# Mutating a minibinder against a Chryseobacterium mobilization protein

Target, a mobilization protein from Chryseobacterium (possibly one domain of it): MLTNVASKSDIKKELEKYQFHAEIHLSENPEEVILWANEALVYLGRTAKLIADAQYHRDRKMRSELTEQLKLITSFAPSTANKFVDSLMEEESYLLKWAERLNAAFARQIDFARTIISKAKEELKYTNNG

Starting binder: SKEELFEKAKKDISEFADELIDQFEEKADKLIDNNYERRLKIISNSDDEEFEEELYESSYELRRLIRAMFLFLLEMIVIFISFFNKLKKIFKKQ

Modelled complex:
């Protein structure tokens, strides 16, 4: 297993932290938006890495479950485990979906923040002479 | 004896299947590890807007490949099981 992959518990801890930041309502004050956007850009990069980490855990779990299915077949025991499929990768999929939602939310909010900052720059052109 | 031949065939099939499963594990894990390194490069080299599509494509390609490897091994193992069951029927008739 690769050493730079965050553990499933560490992924959850980071996502909880970033979820709090993503739930902050953006104001129309450009200074507050700039501060929020600077942190959000860091979290955009961090959640992208957490997506890769969660994908890794899901891929490893999928391979592990496929291996177990192959071993059951080679033991000449009938495979009857539909419940086996139901429990497959549930935690890894939850973390992956959560990381994906946060990453997308930050990307959309950063796009909106760019618009707010752009509008503020237009306004500063006409008022910043005072 | 027939019983000795049957038990040896069962053991040989089981050992061969175990080898195939071990190779699947090793090769699939290597593909998963290589894909993770590729994902890190995508994240570090891409614009904010485009890495999501590349990550999705990378995951889709990997999943397709591992599924194909799994299906290939499943077919082989089913063939061995079918052969073994035919031997069991012949053995029972005698």
């Amino acid at each position: 297993m690769l050493t730079n992959v965050a553990s499933k518990s560490d992924i959850k801890k980071e996502l909880e932290k970033y979820q709090f930041h993503a739930e902050i309502h953006l104001s129309e004050n450009p200074e507050e938006v700039i501060l929020w956007a600077n942190e959000a850009l860091v979290y955009l990069g961090r959640t992208a890495k957490l997506i890769a980490d969660a994908q890794y855990h899901r891929d490893r779990k999928m391979r592990s479950e496929l291996t177990e299915q192959l071993k059951l077949i080679t033991s000449f025991a009938p495979s009857t485990a539909n419940k086996f499929v139901d429990s497959l990768m549930e935690e890894e999929s939850y973390l992956l979906k959560w990381a994906e939602r946060l990453n997308a939310a930050f990307a959309r909010q950063i796009d909106f923040a760019r618009t707010i900052i752009s509008k503020a720059k237009e306004e500063l052109k006409y008022t910043n002479n005072g | 004896s027939k019983e000795e031949l049957f038990e040896k065939a069962k053991k040989d099939i089981s050992e061969f299947a175990d080898e195939l499963i071990d190779q699947f594990e090793e090769k699939a894990d290597k593909l998963i590890d290589n894909n993770y390194e590729r994902r890190l490069k995508i994240i570090s080299n891409s614009d904010d807007e485009e890495f999501e599509e590349e990550l999705y494509e990378s995951s889709y390609e990997l999943r397709r490949l591992i599924r194909a490897m799994f299906l290939f091994l499943l077919e082989m193992i089913v063939i061995f099981i079918s052969f073994f069951n035919k031997l069991k029927k012949i053995f029972k008739k005698q």

Every structure and every change in binding described here was computed, not measured.

## Step 1

The starting binder, as the first working design, received p.Ala28Gln+p.Asp48Ile+p.Leu55Asp. Its Ala28 had rested on target Arg63, loop residue Asp48 had touched target Leu44 and formed a salt bridge with target Arg114, and Leu55 had grazed target Ala48, Ile51 and Gln55.

Basically, the trio pushed predicted binding downward, and it was discarded. Gln28 still met target Arg63, but Ile48 and Asp55 found no steady partner, and the binder shifted. Losing the salt bridge may have contributed.

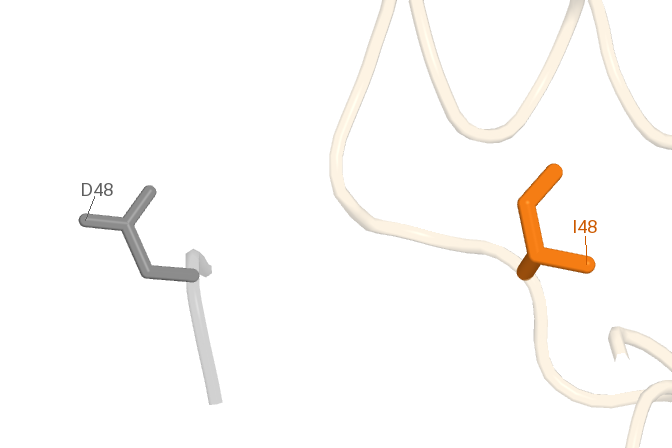
Binder p.Asp48Ile, with the old side chain gray and the new one orange; target residues, blue in these close-ups, are too distant to appear. These views use one predicted model apiece and draw its polar contacts as dashes; some don't hold up in repeat predictions, and the text doesn't count them.

## Step 2

In p.Asp33Thr+p.Leu40Ile+p.Ile81Ser, the first-helix residue Asp33 had touched target Leu2, hydrogen-bonded to target Tyr56 and paired with target Arg60. Leu40 had brushed target Asn4 and Lys49, and Ile81 had lain against target Ile73 and Phe76.

Once these were introduced, the predicted interaction weakened, so none was kept. Ile40 settled against target Lys49, but Ser81 lost contact and Thr33 retained only target Leu2. Neutral threonine probably could not replace the carboxylate's polar links.

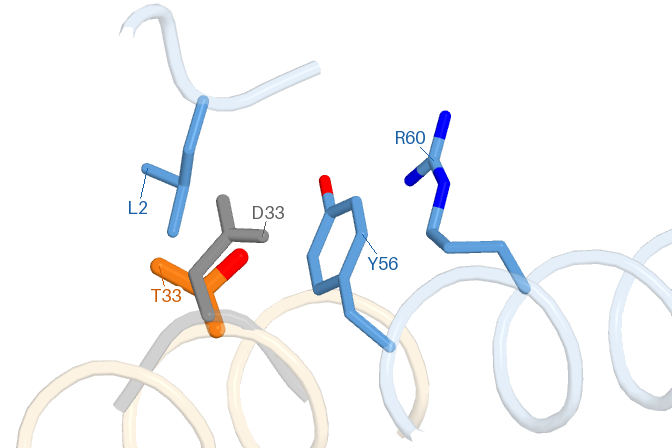
Binder p.Asp33Thr with target Leu2, Tyr56 and Arg60.

## Step 3

Next came p.Ile66Met+p.Phe84Thr, on the second helix, where Ile66 had touched target Met62 and Phe84 target Phe76.

So modified, the binder was predicted to bind about as before, and the working design stood. Met66 reached target Asp59, Met62 and Arg63, while Thr84 lost contact and binder Asp33 lost its salt bridge. Gains and losses may have cancelled.

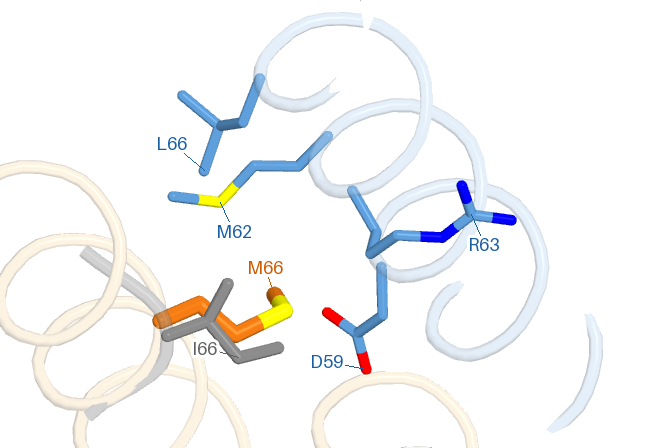
Binder p.Ile66Met with target Asp59, Met62, Arg63 and Leu66.

## Step 4

The set p.Phe24Leu+p.Glu37Leu+p.Ile43Phe altered the first helix. Phe24 had lain across target Arg63, Leu66 and Leu70, Glu37 had skimmed target Leu2, and Ile43 had met target Ala48.

Predicted affinity came back sharply down, and the set was dropped. No reliable complex emerged to explain why, though leucine might have underfilled the ring's space, or phenylalanine crowded target Ala48.

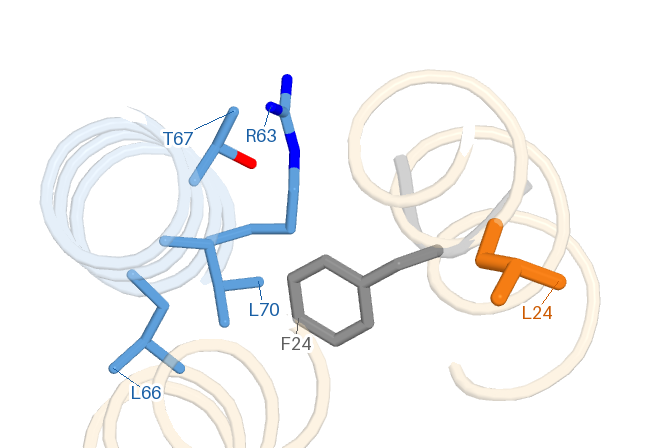
Binder p.Phe24Leu, overlaid on the earlier pose, with target Arg63, Leu66, Thr67 and Leu70.

## Step 5

This step combined p.Glu37Leu+p.Arg39Lys+p.Phe70Tyr. Glu37 had only brushed target Leu2, whereas Arg39 had touched target Ala52, hydrogen-bonded to target Gln55 and paired with target Asp59. Phe70 had covered target Leu66 and Leu70.

Predicted binding trailed far behind the working design, which stayed. The binder could not be placed with confidence. Lysine keeps arginine's charge but offers fewer hydrogen-bonding options, one possible cause.

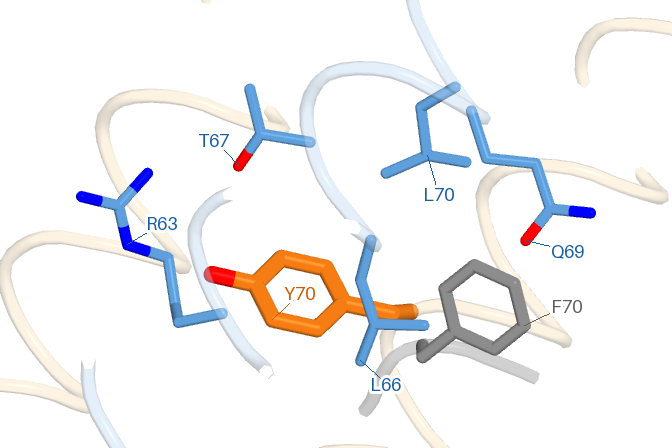
Binder p.Phe70Tyr, overlaid on the earlier pose, with target Arg63, Leu66, Thr67, Gln69 and Leu70.

## Step 6

Before p.Ile21Phe+p.Arg39Met+p.Ile66Leu, Ile21 had contacted target Leu70 and Lys71, Arg39 had linked target Gln55 and Asp59, and Ile66 had met target Met62.

When this variant was modeled, the complex was greatly destabilized, and it was rejected. No trustworthy pose remained. Methionine cannot make arginine's polar bonds, which again cast suspicion on position 39 without isolating it.

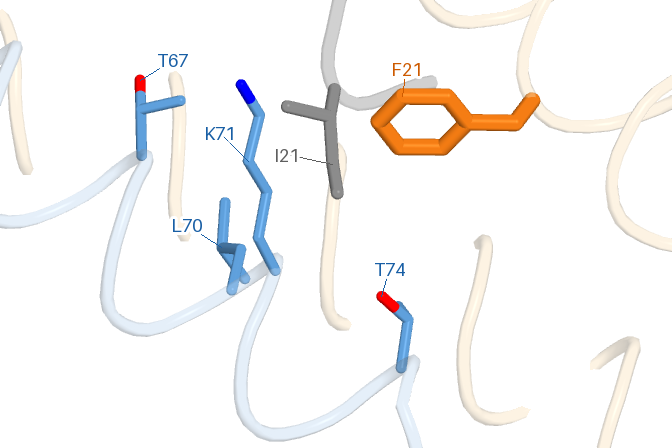
Binder p.Ile21Phe, overlaid on the earlier pose, with target Thr67, Leu70, Lys71 and Thr74.

## Step 7

The pair p.Glu52Asp+p.Ser59His changed the second helix. Glu52 had grazed target Asn103, Ala104 and Ala107, and Ser59 had hydrogen-bonded to target Arg58.

Essentially, predicted binding went nowhere, and neither was retained. Asp52 had no steady contact, while His59 leaned on target Gln55 and hydrogen-bonded to it, apparently trading one polar partner for another.

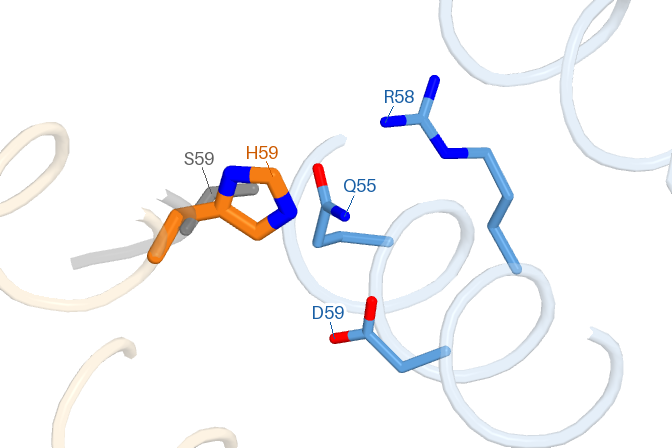
Binder p.Ser59His with target Gln55, Arg58 and Asp59.

## Step 8

With p.Asp33His+p.Tyr36Gln+p.Glu52Leu, two well-connected residues changed alongside peripheral Glu52. Asp33 had engaged target Leu2, Tyr56 and Arg60. Tyr36 had nestled among target Leu2, Val5, Ala52, Asp53 and Tyr56, hydrogen-bonding to that aspartate.

Once these were in place, the modeled interaction weakened, and they were set aside. His33 and Gln36 preserved the hydrogen bonds, and Leu52 grazed target Ile51. However, the salt bridge to target Arg60 and the packing on target Ala52 and Asp53 disappeared, suggesting that charge and ring surface mattered too.

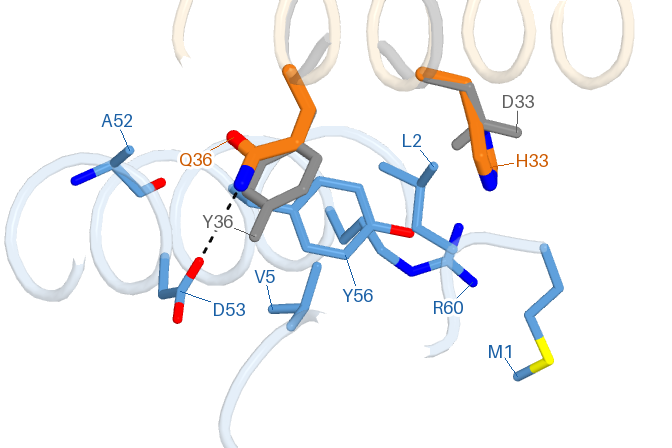
Binder p.Tyr36Gln and p.Asp33His with target Met1, Leu2, Val5, Ala52, Asp53, Tyr56 and Arg60.

## Step 9

In p.Ile32Lys+p.Leu40Ala, Ile32 had sat among target Tyr56, Asp59, Arg60 and Arg63, while Leu40 had skimmed target Asn4 and Lys49.

The resulting binder was expected to bind far less readily and was abandoned. It had no dependable pose. Plausibly, lysine brought positive charge between two arginines whose hydrocarbon stems suited isoleucine.

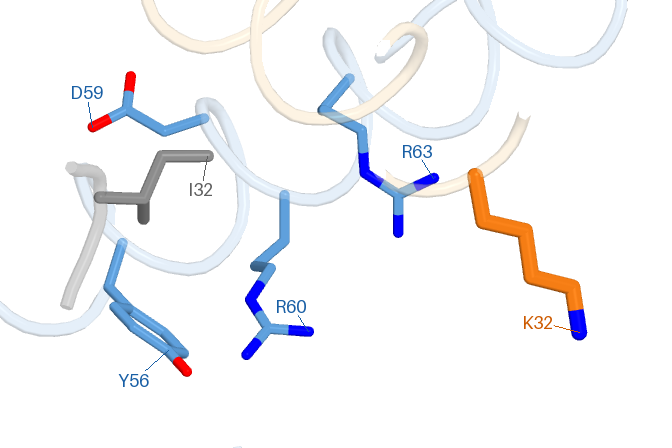
Binder p.Ile32Lys, overlaid on the earlier pose, with target Tyr56, Asp59, Arg60 and Arg63.

## Step 10

Then came p.Tyr36Lys+p.Glu49Trp. Tyr36 had filled the site around target Asp53, and loop residue Glu49 had paired with target Arg114 while lying near the like-charged target Asp111.

The affinity prediction fell steeply, leaving the working design unchanged. Without a credible complex the cause stayed uncertain, but flexible lysine seemed a poor substitute for a broad ring.

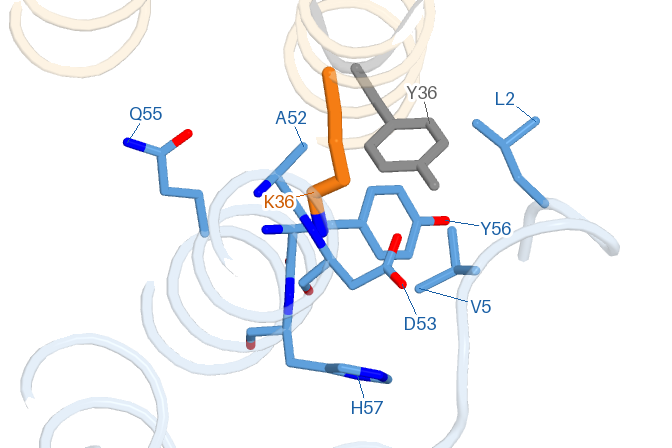
Binder p.Tyr36Lys, overlaid on the earlier pose, with target Leu2, Val5, Ala52, Asp53, Gln55, Tyr56 and His57.

## Step 11

The pair p.Glu52Leu+p.Val78Leu involved two second-helix residues. Glu52 had brushed target Asn103, Ala104 and Ala107, and Val78 had lacked a steady partner.

Predicted binding surpassed that of the working design, and this variant replaced it. Leu52 only grazed target Ile51 and Asn103, and Leu78 target Ile73, so contacts did not explain the gain. Leucine favors helices, which may have helped.

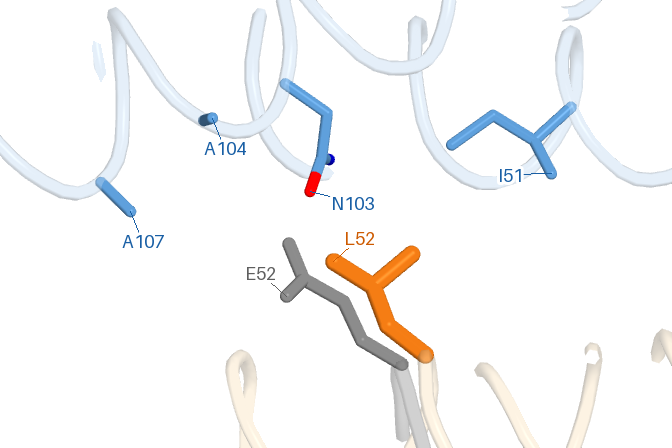
Binder p.Glu52Leu with target Ile51, Asn103, Ala104 and Ala107.

## Step 12

The new working design received p.Leu62Ile+p.Arg63Glu+p.Phe70Tyr. Its Leu62 had rested on target Asp59, its Arg63 on target Met62 near the like-charged target Arg58, and its Phe70 on target Leu66 and Leu70.

When modeled, the complex was destabilized, so the set was discarded. Glu63 paired with target Arg58 but lay near target Asp86, and Tyr70 added target Ile73. Ile62 loosened from target Asp59, and binder Arg39 lost both polar links, losses that perhaps outweighed the new salt bridge.

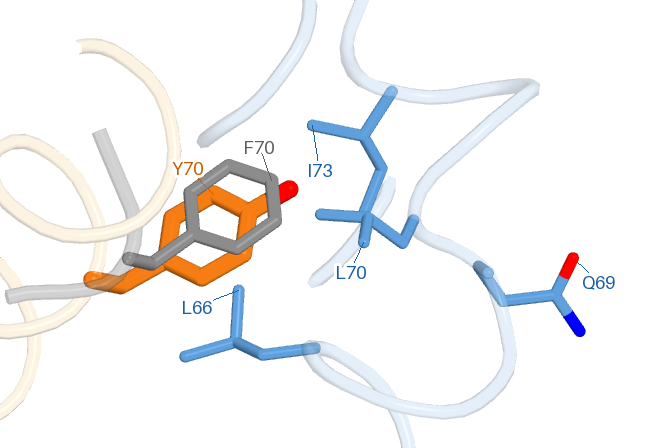
Binder p.Phe70Tyr with target Leu66, Gln69, Leu70 and Ile73.

## Step 13

In p.Phe70Tyr+p.Ile81Lys, both original residues had met nonpolar surfaces: Phe70 at target Leu66 and Leu70, and Ile81 at target Ile73 and Phe76.

Overall, predicted binding hardly moved, and the pair was not adopted. Tyr70 kept its packing and hydrogen-bonded to target Gln69. Lys81 touched target Phe76 and bonded to the backbone of target Ile73 and Ser75. Both sites seemed to tolerate a polar tip on a nonpolar body.

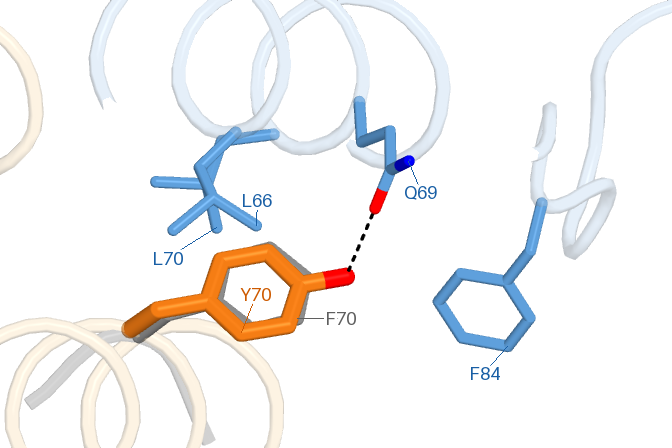
Binder p.Phe70Tyr with target Leu66, Gln69, Leu70 and Phe84.

## Step 14

Before p.Glu25Asn+p.Phe70His, Glu25 had touched target Thr67 and formed a salt bridge with target Arg63, while Phe70 had covered target Leu66 and Leu70.

Once both were introduced, the computed interaction weakened greatly, and neither was kept. Asn25 hydrogen-bonded to both its neighbors, but His70 retained only target Leu66. The smaller, more polar ring probably suited this hydrophobic patch poorly.

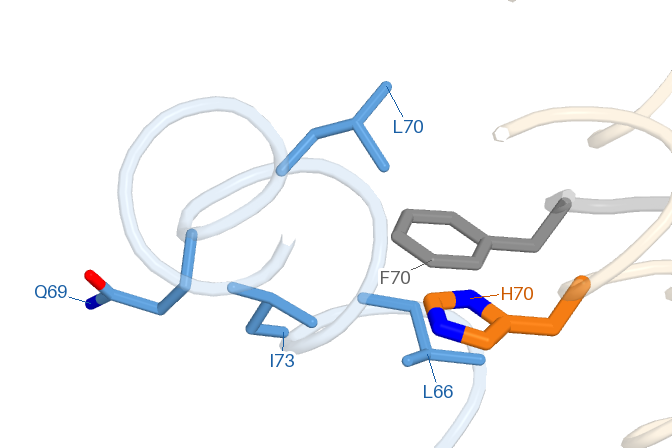
Binder p.Phe70His with target Leu66, Gln69, Leu70 and Ile73.

## Step 15

This step joined p.Glu25Lys+p.Glu37Gln+p.Phe70Tyr. Glu25 had engaged target Arg63 and Thr67, Glu37 had skimmed target Leu2, and Phe70 had lain on target Leu66 and Leu70.

This binder was predicted to bind more readily and became the working design. Tyr70 touched target Leu66 and Ile73 and hydrogen-bonded to the leucine's backbone, while Gln37 grazed target Leu2 and Asn4. Lys25 kept both contacts despite facing a like charge, suggesting that the old salt bridge was dispensable. Tyrosine had accompanied mixed outcomes, so it could not take sole credit.

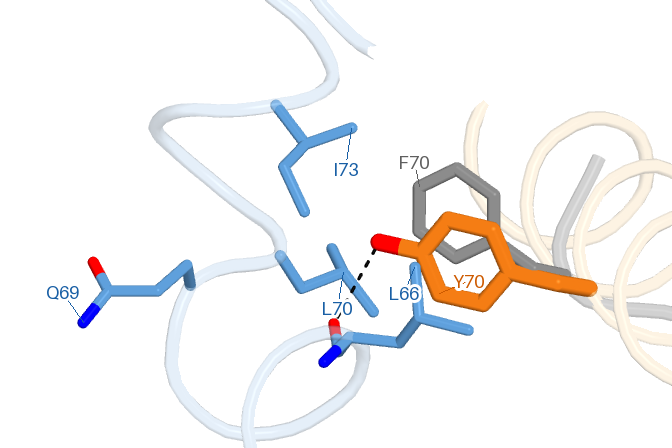
Binder p.Phe70Tyr with target Leu66, Gln69, Leu70 and Ile73.

## Step 16

In p.Asp29Lys+p.Glu49Asp+p.Arg63Lys, Asp29 had formed salt bridges with target Arg60 and Arg63. Glu49 by now had no steady partner, and binder Arg63 had touched target Met62 near target Arg58.

Predicted affinity dropped heavily, and the set was rejected. No convincing pose was found. Reversing the charge beside two arginines was the likeliest cause.

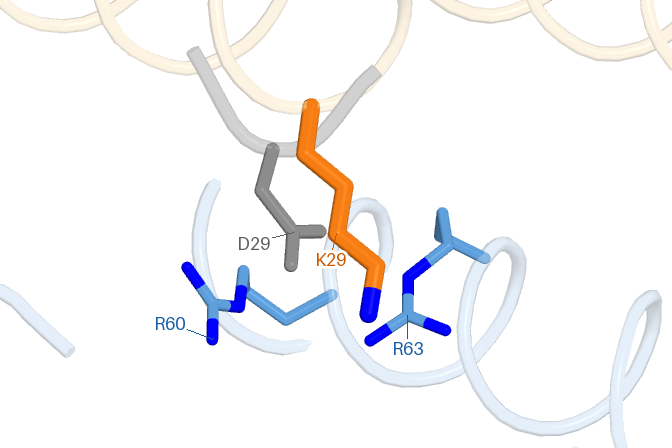
Binder p.Asp29Lys, overlaid on the earlier pose, with target Arg60 and Arg63.

## Step 17

The set p.Ala28Trp+p.Asp33Leu+p.Tyr36Met ran along the first helix. Ala28 had touched target Arg63, Asp33 had bonded to target Tyr56 and Arg60, and Tyr36 to target Asp53.

Modeled binding fell far short of the working design, which remained. The placement was too uncertain to interpret, but leucine and methionine could not supply those polar bonds, and tryptophan may have crowded the interface.

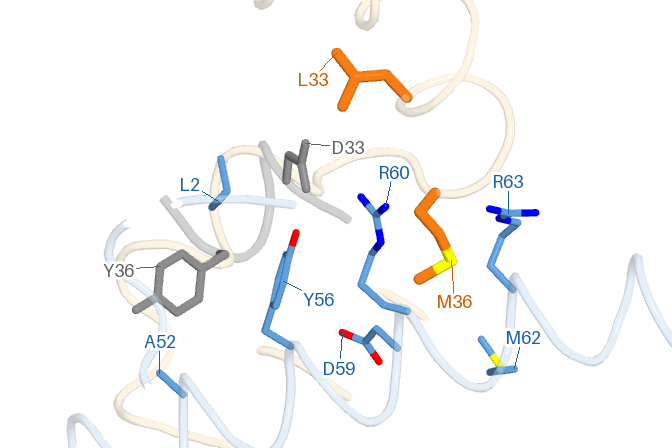
Binder p.Tyr36Met and p.Asp33Leu, overlaid on the earlier pose, with target Leu2, Ala52, Tyr56, Asp59, Arg60, Met62 and Arg63.

## What the predictions favored

The overall best design came from step 15 and carried p.Glu25Lys+p.Glu37Gln+p.Glu52Leu+p.Phe70Tyr+p.Val78Leu. It had a confidently modeled interface and was predicted to bind far better than the starting binder.

Final binder: SKEELFEKAKKDISEFADELIDQFKEKADKLIDNNYQRRLKIISNSDDEEFLEELYESSYELRRLIRAMYLFLLEMILIFISFFNKLKKIFKKQ

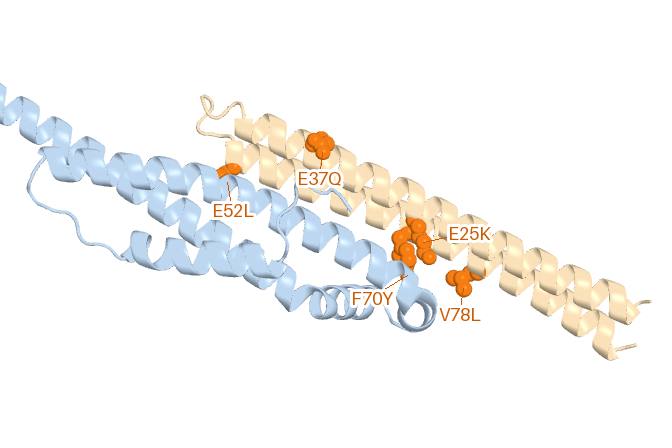
The final complex, with the target pale blue, the binder pale orange and side chains differing from the start as orange spheres.

Because mutations always came in groups, each preference is an inference. The predictions favored preserving the core of the binder's first helix: acidic Asp29 and Asp33 facing target Arg60, nonpolar Ile32 beside target Tyr56, aromatic Tyr36 bonding to target Asp53, and Arg39 bridging target Gln55 and Asp59. Every variant that replaced one of these fared worse.

Along target Arg63 to Ile73, they favored substantial nonpolar surface from binder Ile21, Phe24 and a phenylalanine or tyrosine at 70. Improvements came with leucines at peripheral binder positions 52 and 78, and with Lys25, Gln37 and Tyr70 together. The changes to avoid were lysine at binder positions 29, 32 or 36, histidine at 70, and anything that cost Arg39 its polar links.